# Reading an antibody interface on ABHD14B, one mutation at a time

The surface this antibody covers is a patchwork of loops and short stretches of helix, where oily side chains sit beside charged and polar ones. It belongs to the putative protein-lysine deacylase ABHD14B, from Euteleostomi. The structures and the effects on binding described here all come from a prediction model; they are presumably reasonable guesses, not measurements.

Target sequence: MSVLLLHGIRFSSENWLHIGTLETLARAGCRAVAIDLPGLGQSKSAEAPAPVGELAPASFLKGVCEQLGLGPVVVISPSLSGMYSLPFLLQHQALVRAYVPVAPICTDRFTAEQYQSVTVPSLIVYGDQDAQLGEASLRNLSNLSNHSVVVMKGAGHPCYLDDPDTWHKALTGFLNTL
Starting design, heavy and light variable domains: VH: QVQLVQSGAEVKKPGASVKVSCKASGYTGDQLTVSWVRQAPGQGLEWMGVIFRSGIQYYAQKLQGRVTMTTDTSTSTAYMELRSLRSDDTAVYYCARDISFYLDVWGQGTTVTVSS VL: DIQMTQSPSSLSASVGDRVTITCRASEDLFGGISWYQQKPGKAPKLLIYAIDKLETGVPSRFSGSGSGTDFTLTISSLQPEDFATYYCQQALYGDTFGQGTKLEIK

Folding the sequences together gives this model.
């Protein structure tokens, strides 16, 4: 099972290594790839395909998966990376094995009917202290026809950085259902 | 009733280091996520960085390479160390409980004076 | 980098006045803002988080509003204890405060 890990605006792919998510996925038998998004992390000089907060072309993550030789992938998508993962999910769901949104942006850019057309199994994750994006993203993403929800108690917006153990338990539990 | 109590005032020479402590009390949960904010005399607030409950640190780019934030869970204490001090590091240094980037509980502040 | 610009830099008002302080971001703040009050010689105090949510223990005369790049703190009926400097902060990214607005009460 292949897993593509994205990140939020102030963070990078290195956070997944630091908190042990990459090791956790490897022990579960997954091929995990964490990338730095254009203009961020180690990709600071790369030209972004869209301004921050605007939807990226759905072809961007499709191209990343093709370049890396990834088949259908589990997409882990926190915060900023919603601008990349949501168009990819909606236009190329055959390339998405499962979707793990973590309080992503841009969830209000699609209709309830568009979300309902997605059959990809999804785990919606957010921290209960995330007053800005937590419940707002849940409200929109709850239209996904095949989803479950984990609310991480006491965690803020980068909830996986606040409580990695709960995050890993939720993630591995979800992956085991696939 | 979370309270944050900081260490006392410090006077330092340029080139030295300072380590400010921030002890948390009155909470029943896990380790806190702590942000550090400083305020130079007569100036506004400047965010310095955050240490998450996971131990991951994220620093303001201006301070990258000079600052280290740590925690000691056994004493419920967060630390901020600023190295290679300059006169423009003279400020009051605050720690604050960070809830999804909202700073809802603040320490009393620690004055650090850097003078030759 | 997100720049937060407050207006006005200072103002004087009388007890009972309605006061409005604005904060403009250089980019869309999809994560919203928070507002802080700081009295001389004291630590800042959180007033409002998530644009318009009142922190516990903050008087109801304080309110927040705004969207996109423009945000407002309002004090509906100014009290003597509201003399302070007010700061906005970009909440999602955590690294940018406005320059402050000093409120003087006549």
């Amino acid at each position: 099972m292949s897993v593509l890990l994205l990140h939020g605006i102030r963070f990078s792919s290195e956070n997944w290594l630091h908190i042990g998510t990459l090791e956790t996925l490897a022990r579960a038998g997954c091929r995990a790839v964490a990338i730095d998004l254009p203009g961020l992390g180690q990709s600071k000089s790369a030209e972004a395909p869209a301004p921050v907060g605007e939807l990226a072309p759905a072809s961007f993550l499709k191209g990343v998966c093709e370049q890396l030789g990834l088949g259908p992938v589990v997409v882990i998508s926190p915060s900023l990376s919603g601008m990349y993962s949501l168009p990819f999910l909606l236009q190329h769901q055959a390339l998405v094995r499962a979707y793990v949104p973590v309080a992503p942006i841009c969830t209000d850019r699609f209709t309830a009917e568009q979300y309902q057309s997605v059959t990809v199994p999804s785990l919606i994750v957010y921290g209960d202290q995330d007053a800005q994006l937590g419940e707002a993203s849940l409200r929109n993403l709850s239209n996904l026809s095949n989803h479950s929800v984990v609310v991480m108690k006491g965690a803020g917006h980068p909830c996986y950085l606040d409580d990695p153990d709960t995050w890993h338990k939720a993630l591995t539990g979800f992956l085991n259902t696939l | 009733q979370v309270q944050l109590v900081q260490s006392g005032a410090e006077v330092k020479k340029p080139g030295a280091s300072v380590k400010v402590s921030c002890k948390a009390s009155g909470y029943t949960g896990d380790q806190l996520t702590v942000s550090w904010v400083r305020q130079a005399p007569g100036q506004g607030l400047e965010w310095m960085g955050v240490i998450f409950r996971s131990g991951i640190q994220y620093y303001a780019q201006k301070l990258q390479g000079r600052v280290t934030m740590t925690t000691d869970t056994s004493t419920s204490t967060a630390y901020m160390e600023l190295r290679s001090l300059r006169s423009d590091d003279t400020a009051v240094y605050y720690c604050a409980r960070d809830i999804s980037f909202y700073l809802d509980v603040w320490g009393q502040g620690t004055t650090v004076t850097v003078s030759s | 980098d997100i720049q937060m610009t407050q207006s006005p830099s200072s103002l004087s008002a009388s007890v009972g006045d309605r006061v409005t302080i604005t904060c403009r971001a250089s980019e869309d703040l999809f994560g919203g803002i928070s507002w802080y009050q700081q009295k001389p010689g004291k630590a800042p105090k959180l007033l409002i988080y998530a644009i318009d949510k009142l922190e516990t223990g903050v008087p109801s005369r304080f309110s927040g509003s705004g969207s996109g790049t423009d945000f407002t703190l309002t004090i509906s009926s100014l009290q003597p204890e509201d003399f302070a400097t007010y700061y906005c902060q970009q909440a999602l990214y955590g690294d940018t405060f406005g320059q402050g607005t000093k409120l003087e009460i006549k």

Binder residues carry the prefix H: (heavy chain) or L: (light chain), and target residues are called target. Numbering is sequential along each chain, not an antibody scheme.

In the starting model, H:Phe52 rests on target Phe11, Pro158 and Leu161, while H:Arg53 engages target Asp162. H:Ser100 and H:Tyr102 meet target His157 and Gln132. On the light chain, L:Tyr49 and L:Ala50 touch target Ala131, and L:Asp95 forms a salt bridge with target Arg10.

1. What happens when a lysine in CDR-L2 becomes arginine, L:K53R? The mutation is predicted to be deleterious, so the starting design remains the best design so far. L:Lys53 has no lasting contact with the target, whereas L:Arg53 hydrogen-bonds to the backbone of target Ala131 and forms a salt bridge with target Glu135. Meanwhile L:Tyr49 and L:Ala50 lose their packing against Ala131, and L:Leu92 loses target His157. Perhaps the new polar contacts don't repay the lost packing.

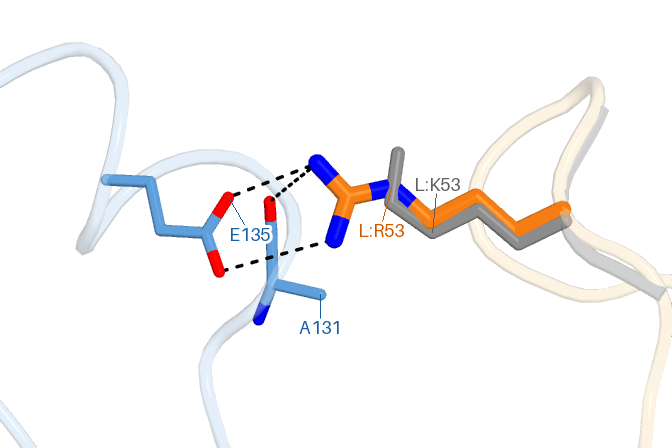
L:K53R in close-up, with the old side chain in gray, the new one in orange, and target Ala131 and Glu135 in blue. Dashes in these pictures mark polar contacts in a single prediction; some don't hold up in repeat predictions, and the text doesn't count them.

2. Could a glycine in CDR-L1 carry a negative charge, as in L:G31D? This design is much less likely to bind, by the model, and is dropped. L:Gly31 only grazes target Gln132, and L:Asp31 does little more, brushing Gln132 and Leu133. Nearby, L:Ala50 and L:Leu92 lose packing. The acid may bring a charge to this spot without finding a partner for it.

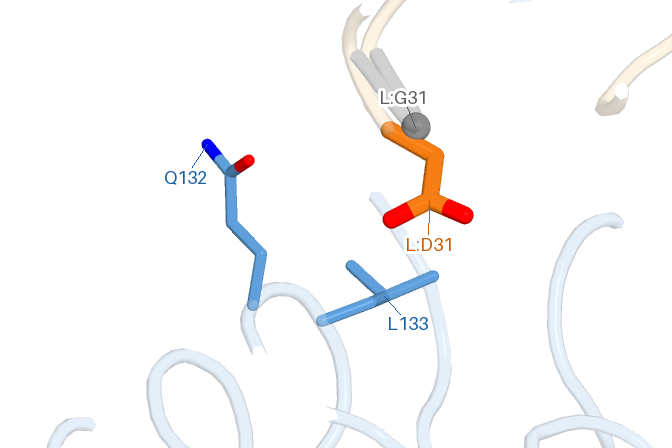
L:G31D in close-up, with target Gln132 and Leu133.

3. What if the next glycine in CDR-L1 gains a large aromatic ring, L:G32F? The mutation is predicted to be beneficial, and it is carried forward. L:Gly32 has only a faint contact with target Gln132, but L:Phe32 lies against Gln132, Leu133 and His157. L:Leu92 gives up His157, while H:Ser100 gains hydrogen bonds to Gln132 and H:Phe101 reaches target Phe11. A broad, oily ring probably fills space that glycine leaves empty.

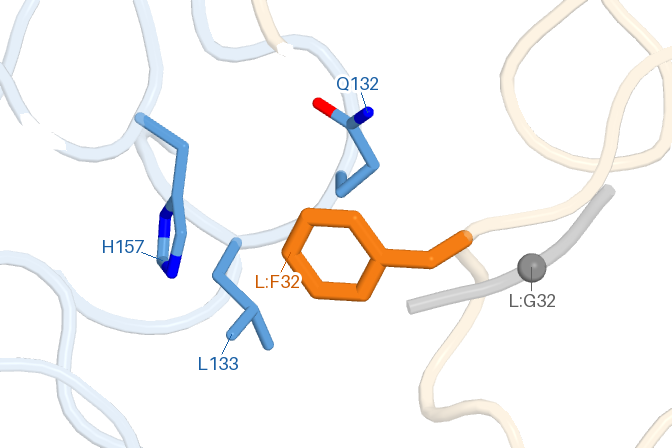
L:G32F in close-up, with target Gln132, Leu133 and His157.

4. Does a serine in CDR-H2 do better as an oily isoleucine, H:S54I? The change is expected to be neutral, so the best design so far stays as it was. H:Ser54 hydrogen-bonds with the backbone of target Leu161, through its own backbone and its side chain, and touches Pro164. H:Ile54 loses those bonds but still covers Leu161 and Pro164. H:Thr33 also loses its bond to target Asp162, while H:Tyr58 gains target Phe11 and Asn15. Oily contact may roughly offset the lost polar ones.

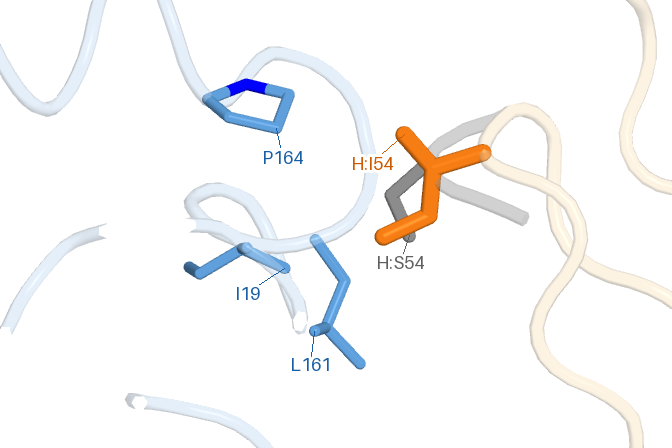
H:S54I in close-up, with target Ile19, Leu161 and Pro164.

5. Can an isoleucine in CDR-H3 be exchanged for a lysine, H:I99K? The modelled interaction gets far weaker, and the mutation is not kept. H:Ile99 packs against target Gln129; the model cannot place H:Lys99 with any confidence. A likely reason is that a charged chain is a poor substitute for an oily one here.

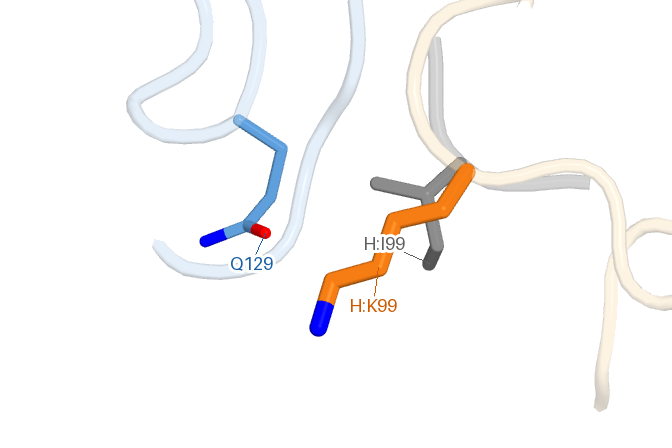
H:I99K in close-up, with target Gln129.

6. What does a proline do in CDR-H1, at H:T33P? It is predicted to be harmless but no improvement, and the best design so far is unchanged. H:Thr33 hydrogen-bonds to target Asp162, a bond that H:Pro33 cannot make with its side chain. The neighbors shift too: H:Ser54 trades its bonds with Leu161 for one to target His18, H:Arg53 loses the backbone of Gly154, and H:Tyr58 picks up Phe11 and Asn15. These gains may balance the losses.

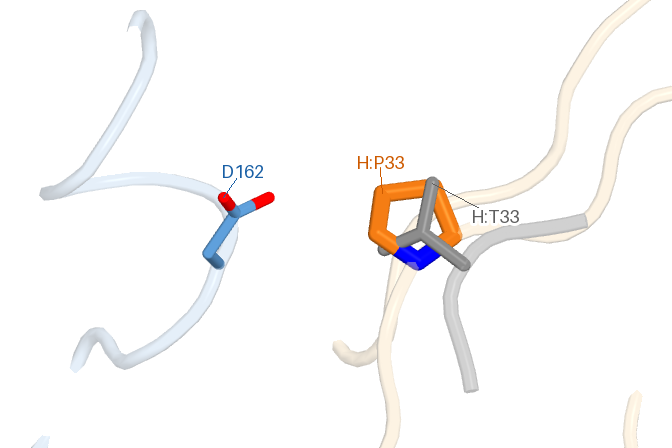
H:T33P in close-up, with target Asp162.

7. Would a small, uncharged side chain suit the first of those CDR-L1 positions, as in L:G31T? This design, too, is much less likely to bind, by the model, and is set aside. The backbone of L:Thr31 even gains a hydrogen bond to target Gln132, where L:Gly31 had only a glancing contact. The contacts therefore don't explain the drop. Since aspartate and threonine both fail in the model, the position may simply favor having no side chain.

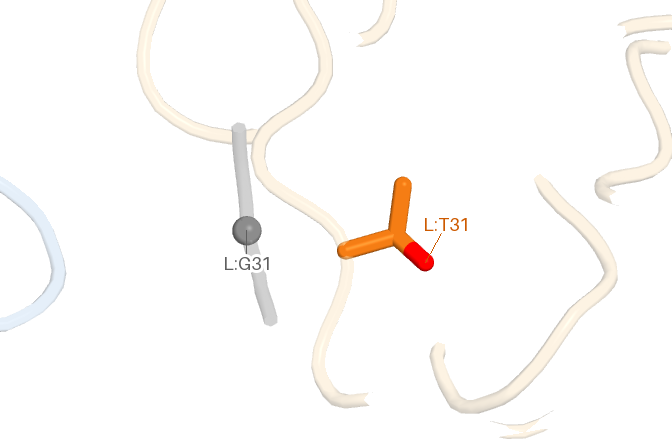
L:G31T in close-up, with no target residue near enough to be drawn.

8. How does a serine in CDR-H3 fare as the larger histidine, H:S100H? The mutation is expected to reduce affinity sharply, and it is rejected. H:Ser100 is busy: it bonds to target Gln132 through both backbone and side chain, reaches the backbone of His157, and sits against Gly156. H:His100 has no position the model trusts. The bulkier ring may not fit where serine does.

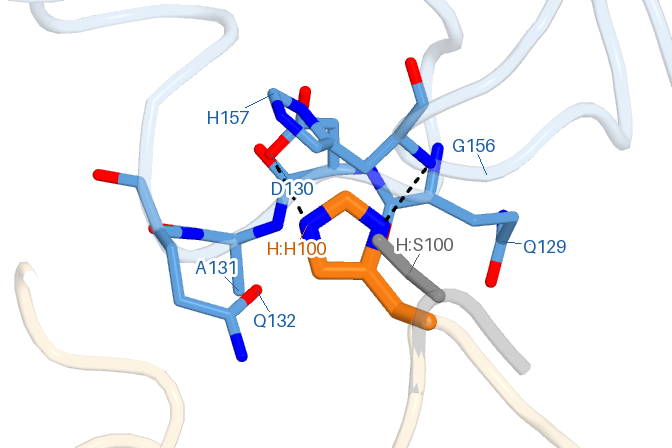
H:S100H in close-up, with target Gln129, Asp130, Ala131, Gln132, Gly156 and His157.

9. Is an aromatic ring essential in CDR-H2, or will leucine serve, as in H:F52L? The mutation is predicted to be neutral, so phenylalanine stays. H:Phe52 covers target Phe11, Pro158 and Leu161; H:Leu52 keeps Phe11 and Leu161 but loses Pro158. Around it, H:Thr33 and H:Ser54 lose contacts, while H:Arg53 gains a salt bridge with Asp162. Leucine is still oily, which may be why so little changes.

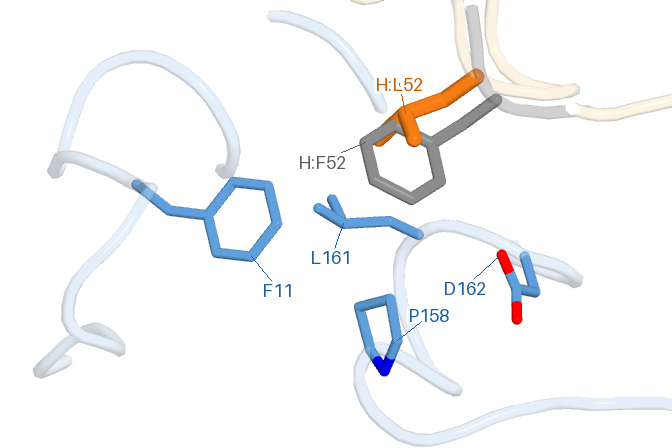
H:F52L in close-up, with target Phe11, Pro158, Leu161 and Asp162.

10. What follows from trimming an isoleucine in CDR-H2 to valine, H:I56V? The design is more likely to bind, by the model, and becomes the best design so far. H:Ile56 touches target Asn15, His18 and Ile19, whereas H:Val56 touches His18 and Leu161. The list of contacts is no longer than before, so it doesn't account for the gain; a slightly smaller oily side chain may just fit better.

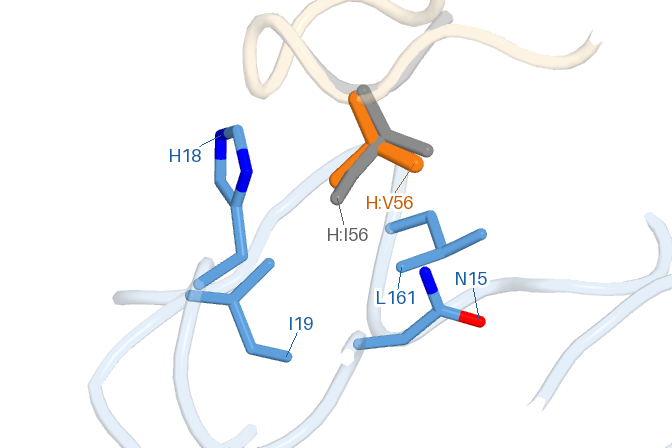
H:I56V in close-up, with target Asn15, His18, Ile19 and Leu161.

11. Should a tyrosine in CDR-H2 give way to an acid, H:Y58E? The mutation is expected to enhance affinity, and it joins the two already kept. H:Tyr58 packs against target Arg10. H:Glu58 keeps that contact and adds a salt bridge, a natural match between opposite charges and a plausible source of the gain.

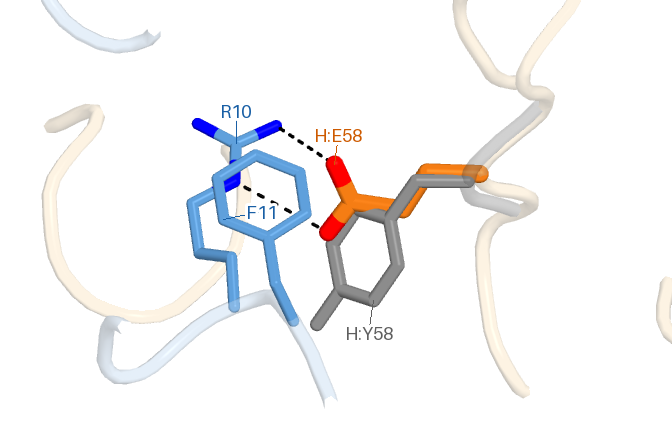
H:Y58E in close-up, with target Arg10 and Phe11.

12. Does the shape of an oily residue in CDR-L1 matter, at L:I33L? The model sees essentially no difference, and isoleucine remains. Neither L:Ile33 nor L:Leu33 holds a steady contact with the target, and the two are alike in size and oiliness.

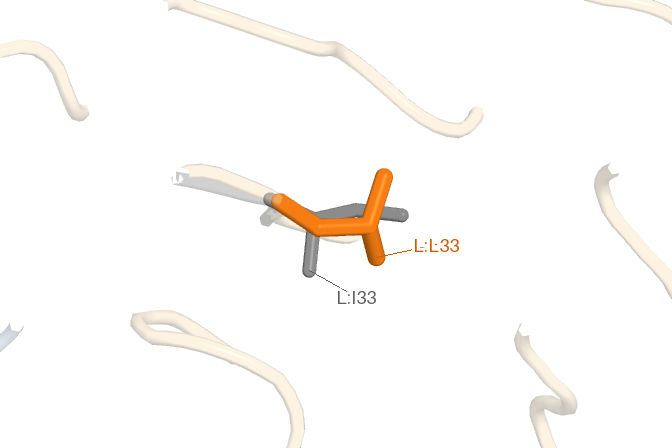
L:I33L in close-up, with no target residue near enough to be drawn.

13. What if a CDR-H1 aspartate loses its charge, H:D30T? The change is predicted to be harmless, yet brings no benefit, so aspartate stays. Neither H:Asp30 nor H:Thr30 has a lasting target contact, which fits the flat result.

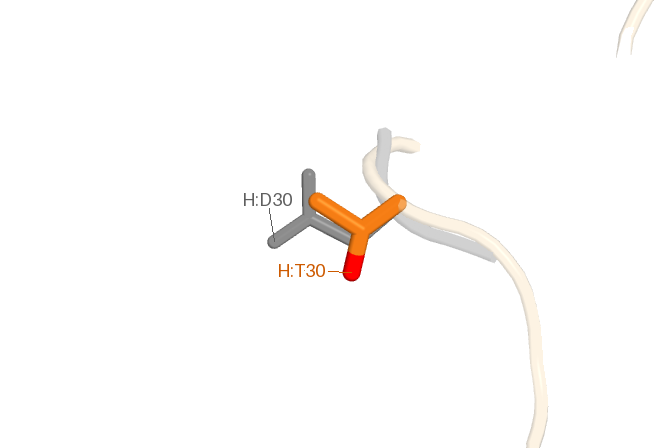
H:D30T in close-up, with no target residue near enough to be drawn.

14. Can a framework tyrosine beside CDR-L2 be replaced by isoleucine, L:Y49I? Predicted binding holds about level, and the best design so far keeps its tyrosine. L:Tyr49 packs against target Ala131, which L:Ile49 only just reaches. That contact probably contributes little.

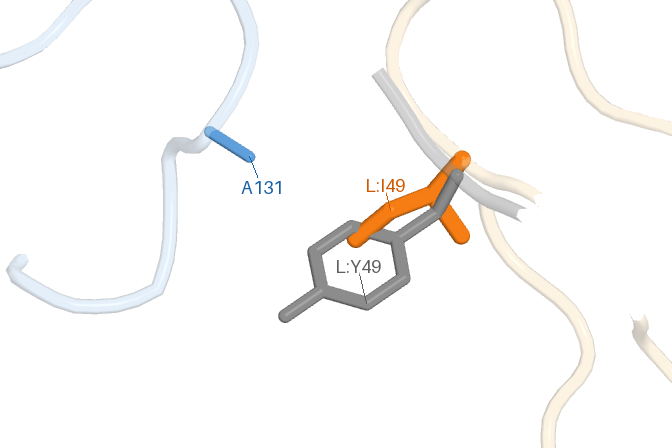
L:Y49I in close-up, with target Ala131.

15. Is threonine, close to serine in chemistry, acceptable in CDR-H3 at H:S100T? The modelled interaction becomes much weaker, and serine is retained. H:Thr100 still bonds to the backbone of target His157 and, through its own backbone, to Gln132. It adds Gln129 and Asp130 but loses Gly156 and the side-chain bond to Gln132. These contacts alone hardly explain so large a drop; as with histidine, the extra bulk may be the trouble.

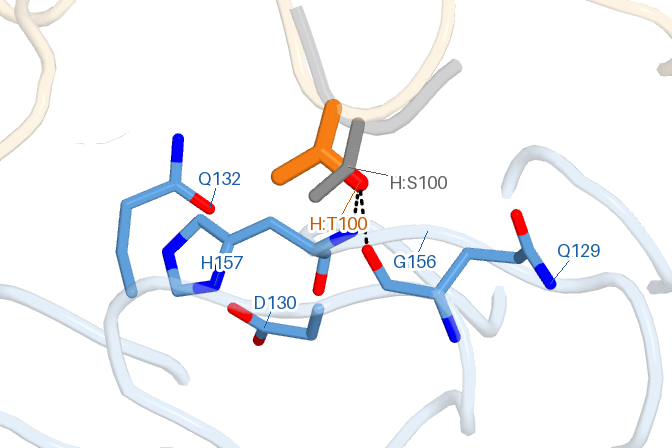
H:S100T in close-up, with target Gln129, Asp130, Gln132, Gly156 and His157.

The best design overall carries L:G32F, H:I56V and H:Y58E, and is predicted to be far more likely to bind than the starting design.

Final design, heavy and light variable domains: VH: QVQLVQSGAEVKKPGASVKVSCKASGYTGDQLTVSWVRQAPGQGLEWMGVIFRSGVQEYAQKLQGRVTMTTDTSTSTAYMELRSLRSDDTAVYYCARDISFYLDVWGQGTTVTVSS VL: DIQMTQSPSSLSASVGDRVTITCRASEDLFGFISWYQQKPGKAPKLLIYAIDKLETGVPSRFSGSGSGTDFTLTISSLQPEDFATYYCQQALYGDTFGQGTKLEIK

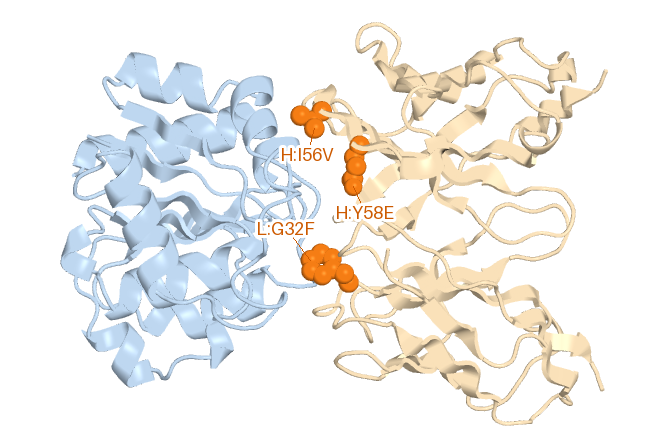
The whole final complex, with the target in pale blue, the binder in pale orange, and side chains that differ from the start as orange spheres.

What does this target want from a binder? The predictions favor an aromatic ring at L:32, against target Gln132, Leu133 and His157, and an acid at H:58 to pair with target Arg10. At H:56 they favor a compact oily residue, valine over isoleucine, though the contacts don't say why.

In CDR-H3, they favor keeping serine at H:100, since both larger replacements look harmful, and isoleucine rather than lysine at H:99. L:31 is best left as glycine, and arginine at L:53 is best avoided despite its attractive new contacts.

Other positions look forgiving of the single changes tried: H:33, H:52, H:54 and L:49 at the interface, and H:30 and L:33 away from steady contact. The broader lesson is that a new hydrogen bond or salt bridge is no guarantee of stronger predicted binding; what the neighboring residues lose may matter as much.